The target is Biotin/lipoyl attachment.

Target sequence: MDIKAKMPSVIVSIDVAVGATVTKGQTLVVIEAMKMKNNVPAPIDGTVKSIAVAAGDRLKPGALMMVVE

Starting minibinder sequence: SDEGLEENAPISDEEDKEARQEYLTFYVNKNGEDPGEALRRIISRGTIRRFIRMLKHLARSSDYSREEKRWFREQIRFLREQLRQ

The predicted pose of the binder on its target:
């Protein structure tokens, strides 16, 4: 499952590593949008397959952040 | 109806922060679902109008980039269309 940016945002922190096991609702990344920090939760239980972003990255809507399988 | 008047009502700092938080949470967490259908199914028309007031406030602020403000205006147009049906 691809985790994509839904709005213009900045990556504040990446809270998981490639290979990490995550549970539904677990914070994957913290973004800043509309001057608010928001936790992006895992939509499913799974394993982090890849991370396409780094802290400080500015994302446009639709940009890939990571893949969880 | 009074839709235009509600959209122009002032928004307090607290209301603005709450609306931003709610909109961000809603929009970030809606994977794969058409946002228009989700909005009509889940979110009241009053809440949609509150989102519009918040986005208009943000679009006027010097704190946001040109690209961010464009996105806010696109969201306002989108939300107004949801109120029509």
């Amino acid at each position: 499952m691809d985790i994509k940016a839904k709005m213009p945002s900045v990556i504040v922190s990446i809270d998981v590593a490639v290979g990490a096991t995550v549970t539904k609702g677990q914070t994957l990344v913290v973004i800043e949008a509309m001057k608010m920090k928001n936790n992006v939760p895992a939509p499913i239980d799974g394993t982090v397959k890849s991370i396409a972003v780094a802290a400080g990255d500015r994302l446009k809507p639709g940009a890939l952040m990571m893949v969880v399988e | 109806s009074d839709e235009g008047l509600e959209e122009n009502a002032p928004i307090s700092d607290e209301e603005d922060k709450e609306a931003r938080q709610e909109y961000l949470t809603f929009y970030v967490n809606k994977n794969g679902e058409d946002p228009g259908e989700a909005l009509r199914r889940i979110i009241s028309r009053g809440t949609i109008r509150r989102f519009i007031r918040m986005l208009k406030h943000l679009a006027r602020s010097s704190d946001y980039s040109r690209e961010e403000k464009r996105w806010f205006r696109e969201q306002i147009r989108f939300l107004r269309e949801q109120l029509r049906q």

Nothing here was measured in an experiment: all structures and effects on binding are computational predictions.

What does F72->L, in the binder's fourth helix, do to the starting design? The substitution is predicted to be deleterious. F72 rests against target M34, whereas the smaller leucine keeps no steady hold on the target. Binder M54 now reaches target M34 and binder E67 meets target K60, but these contacts apparently cannot replace an aromatic ring against methionine. The starting design remains the incumbent, the best design so far and the basis for the next variant.

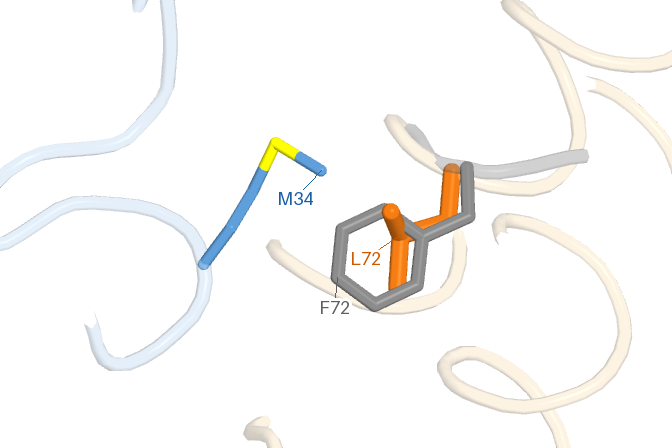
F72->L beside target M34, with the old side chain in gray, the new one in orange and the target in blue. These views use one predicted model apiece and draw its polar contacts as dashes; the discussion ignores those that don't recur across predictions.

How does L24->S, in the binder's first helix, fare? It comes out far behind in the prediction. L24 sits among target M7, A33, M34 and N38, a largely nonpolar patch, and with serine the binder has no reliable placement on the target. A small, polar side chain probably leaves too much of this patch uncovered.

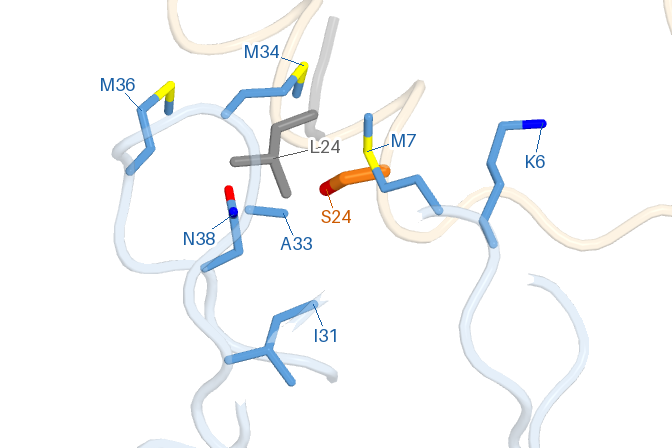
L24->S amid target residues including M7, A33, M34 and N38.

What follows from V28->E, a turn farther along that helix? The change is predicted to be neutral. Valine touches target V40, while glutamate lies against target N38 and hydrogen-bonds to it. The polar contact seems a roughly even trade for the nonpolar one, and the incumbent keeps V28.

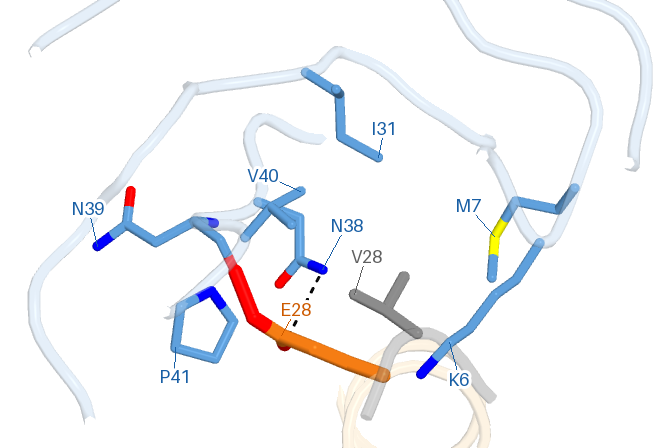
V28->E with nearby target residues, including N38 and V40.

Where does L58->M, in the binder's third helix, leave the design? Level with the incumbent in the prediction. Both side chains press against target M34, suggesting that either nonpolar residue can serve here. A backbone hydrogen bond also appears between binder Y27 and target K6, without evident benefit, and L58 stays.

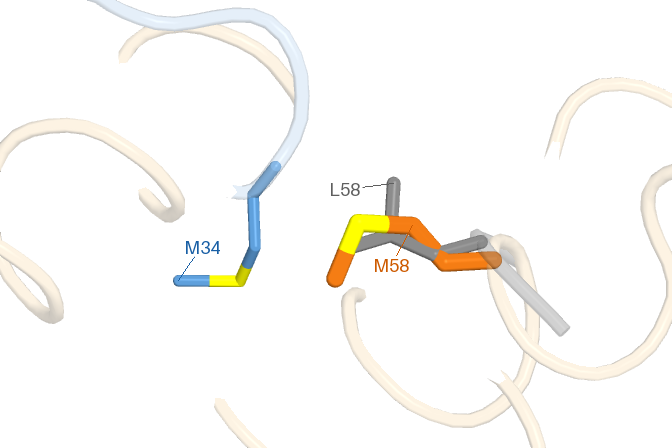
L58->M next to target M34.

What happens when L24->E puts an acidic residue in the binder's first helix? The predicted effect is strongly deleterious. In place of leucine's contacts with target M7, A33, M34 and N38, no dependable bound arrangement emerges. Glutamate offers more bulk than serine, but burying its charge between methionines is likely to be costly.

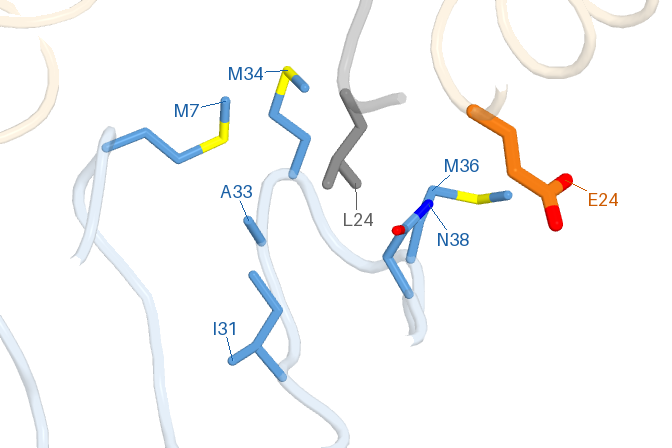
L24->E, with the variant overlaid on the earlier design's pose, near target M7, A33, M34 and N38.

How does M54->Y, in the binder's third helix, compare with the incumbent? It falls behind in the prediction. Methionine only grazes target M34, whereas tyrosine lies against it and hydrogen-bonds to its backbone. Binder F51 also reaches M34, binder D63 forms a salt bridge with target K35, and binder V28 gains a backbone hydrogen bond to target K6. However, binder R20 and Y23 both lose their packing against M34, and R20 loses its hydrogen bond there. The tyrosine may displace interactions worth more than those it brings.

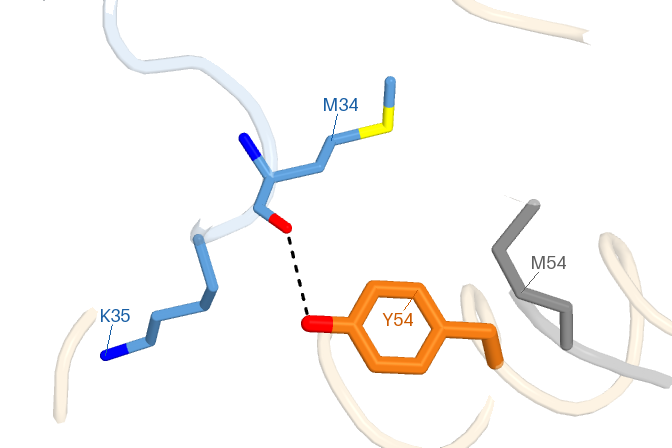
M54->Y alongside target M34 and K35.

What is the effect of D63->E, in the loop between the binder's third and fourth helices? The prediction is neutral, so D63 is retained. Either residue makes a backbone hydrogen bond with target K35, an interaction that plausibly depends little on the length of the acidic side chain.

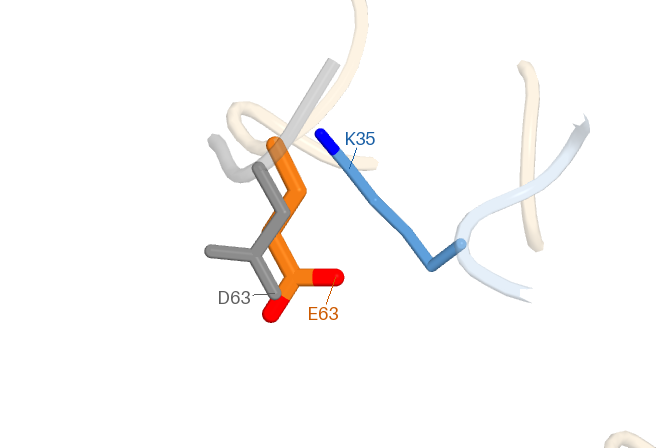
D63->E near target K35.

What does Y27->L do in the binder's first helix? It is predicted to be strongly beneficial, and this variant becomes the incumbent. Tyrosine contacts target K6 and M7, while leucine keeps only M7. Nearby, binder T25 gains a hydrogen bond to target N38, and binder V28 and N31 meet target P41 and P43, respectively. Replacing the bulky ring may let this end of the helix settle more snugly while still giving M7 a nonpolar partner.

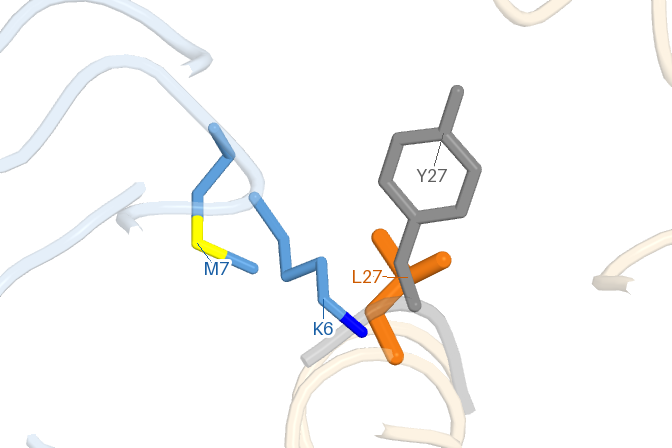
Y27->L beside target K6 and M7.

With L27 in place, how does L24->I in the same helix fare? It comes out ahead in the prediction and is carried forward. In the incumbent, leucine touches target M7, A33, M34 and M36. Isoleucine keeps these partners and adds target N38, although binder T25 loses its hydrogen bond to that residue. Since the two side chains match in size and are both nonpolar, the gain probably reflects shape, with isoleucine branching closer to the backbone.

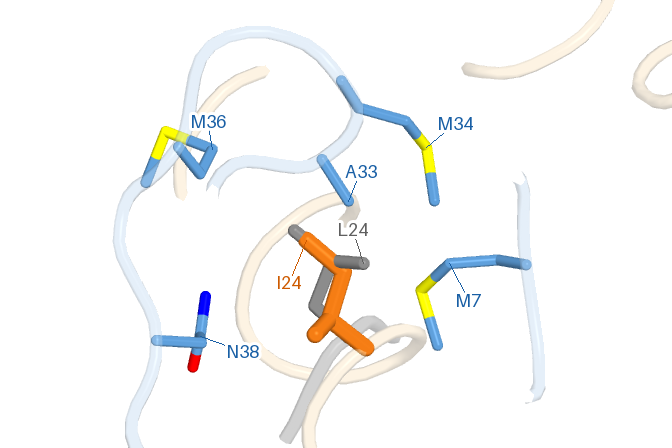
L24->I among target M7, A33, M34, M36 and N38.

What about I24->R at that same binder position? This substitution is predicted to be strongly deleterious. Arginine still touches target M7, M36 and N38, and even hydrogen-bonds to N38, but it gives up target A33 and M34. Binder K17, N31 and W71 also lose contact with target M36, P43 and M34, respectively. A long, charged side chain seems unable to fill the compact space that isoleucine occupies.

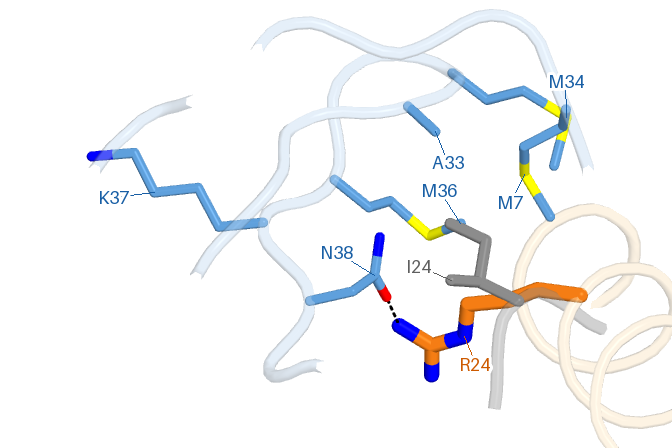
I24->R with surrounding target residues, including M7, M34, M36 and N38.

And how does I24->F compare with the incumbent? The prediction puts it far behind. Phenylalanine retains target M7 and N38 but exchanges target A33, M34 and M36 for I31 and N39. Binder K17, N31 and W71 suffer the same losses as with arginine. Being nonpolar is apparently not enough, as the ring seems too large for the site and points elsewhere.

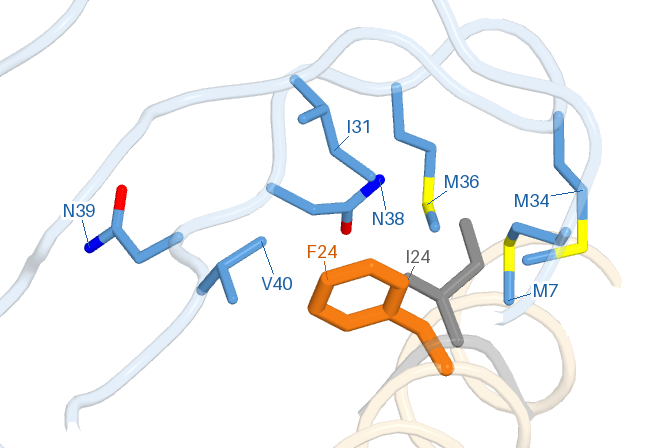
I24->F near target residues including M7, I31, M34, N38 and N39.

What comes of Y64->Q, in the loop before the binder's fourth helix? A deleterious effect is predicted. Tyrosine lies against target M34 and K35 and hydrogen-bonds to the M34 backbone. Glutamine merely brushes K35, and binder K17 loses target M36. Although glutamine can form hydrogen bonds, it probably lacks the broad surface needed to cover this target loop.

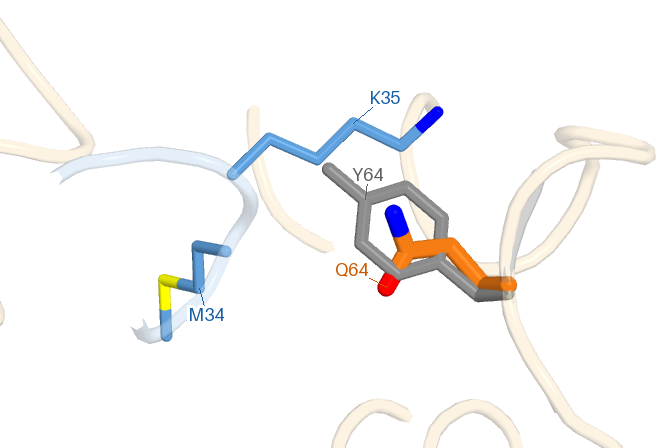
Y64->Q beside target M34 and K35.

How does the design respond to R20->Q in its first helix? It drops far behind in the prediction. Both residues contact target M34 and M36, but only arginine hydrogen-bonds to the M34 backbone. Binder K30 also loses its backbone hydrogen bond to target K6, and binder N31 leaves target P43. Arginine's reach to the target backbone may help anchor the helix, which fits the loss of that same bond in the M54->Y variant.

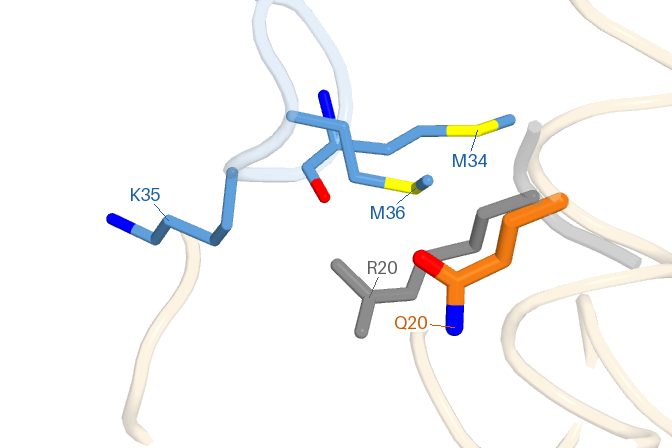
R20->Q next to target M34, K35 and M36.

Where does Y23->E, also in the binder's first helix, stand? It is predicted to be strongly deleterious. Y23 only skims target M34 in the incumbent, yet with glutamate the binder cannot be placed with any confidence. So slight a contact does not explain the result. The ring may support the binder's own fold, or a charge may be unwelcome so near M34.

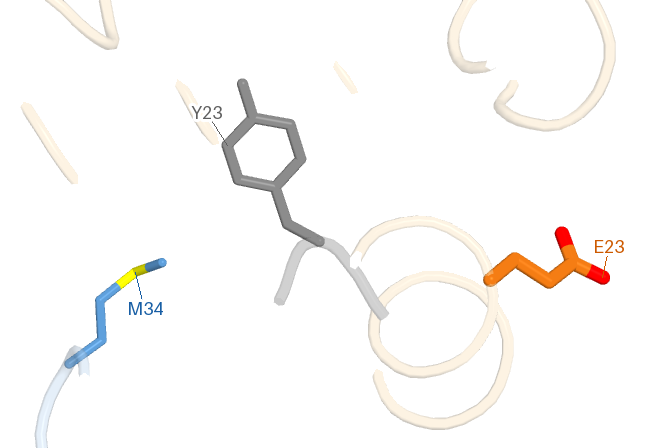
Y23->E near target M34, with the variant superimposed on the earlier design's pose.

What does H57->R do in the binder's third helix? The variant comes out about even in the prediction, and H57 stays. Neither side chain touches the target consistently, which probably accounts for the tolerance. The backbone hydrogen bond between binder K30 and target K6 disappears at no apparent cost.

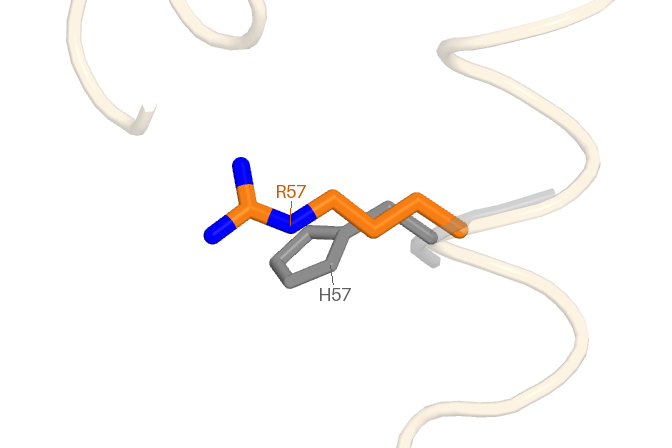
H57->R, with no target residue close enough to be drawn.

How does W71->Q, in the binder's fourth helix, turn out? The prediction places it far behind the incumbent. Tryptophan spans target M7, P8 and M34, while glutamine touches target P8 and P61 and neither methionine. Elsewhere, binder Y23 gains target M34 and binder L27 and N31 gain target K6, but N31 leaves target P43 and binder K30 loses its hydrogen bond to K6. The large ring appears to bridge two target loops in a way that a smaller, polar side chain cannot.

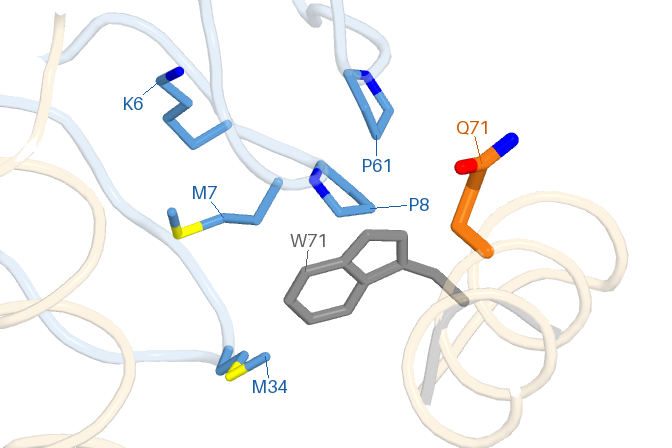
W71->Q among target K6, M7, P8, M34 and P61.

What is the effect of K30->L, in the loop after the binder's first helix? It is predicted to be beneficial, making this variant the incumbent. Lysine forms a backbone hydrogen bond with target K6 but also brings two positive charges close together. Leucine makes only glancing contact with K6. Relief from that repulsion plausibly outweighs the lost bond.

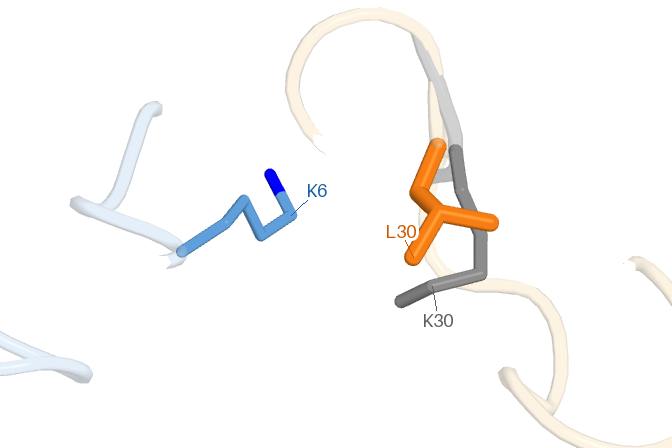
K30->L beside target K6.

The best design overall carries L24->I + Y27->L + K30->L. It comes out far ahead of the starting design in the prediction, and its interface is modelled with confidence.

Final sequence: SDEGLEENAPISDEEDKEARQEYITFLVNLNGEDPGEALRRIISRGTIRRFIRMLKHLARSSDYSREEKRWFREQIRFLREQLRQ

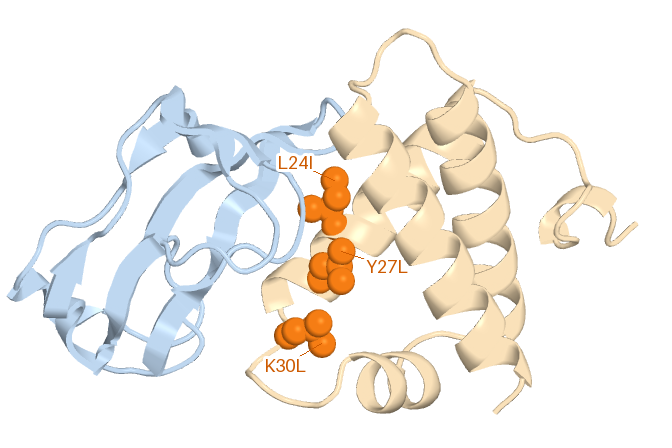
The whole final complex, with the target in pale blue, the binder in pale orange and the side chains that differ from the start as orange spheres.

The predictions favor a binder that fits nonpolar side chains closely around target M7, M34 and M36. Binder position 24 touches all of these and calls for a medium-sized aliphatic residue, with isoleucine ahead of leucine. At binder position 27, leucine is much preferred to tyrosine. The binder's aromatic residues Y64, W71 and F72 are worth keeping around target M34, as is Y23 despite its slight contact. Among polar interactions, the predictions favor keeping binder R20 and its hydrogen bond to the target M34 backbone, while near target K6 they prefer an uncharged leucine at binder position 30.

Binder positions 28, 57, 58 and 63 each tolerate the one alternative tried. The choices to avoid, on these predictions, are a tiny, charged or aromatic residue at position 24, glutamate at 23, smaller replacements for the rings at 64, 71 and 72, and tyrosine at 54, whose new contacts come at the expense of existing ones.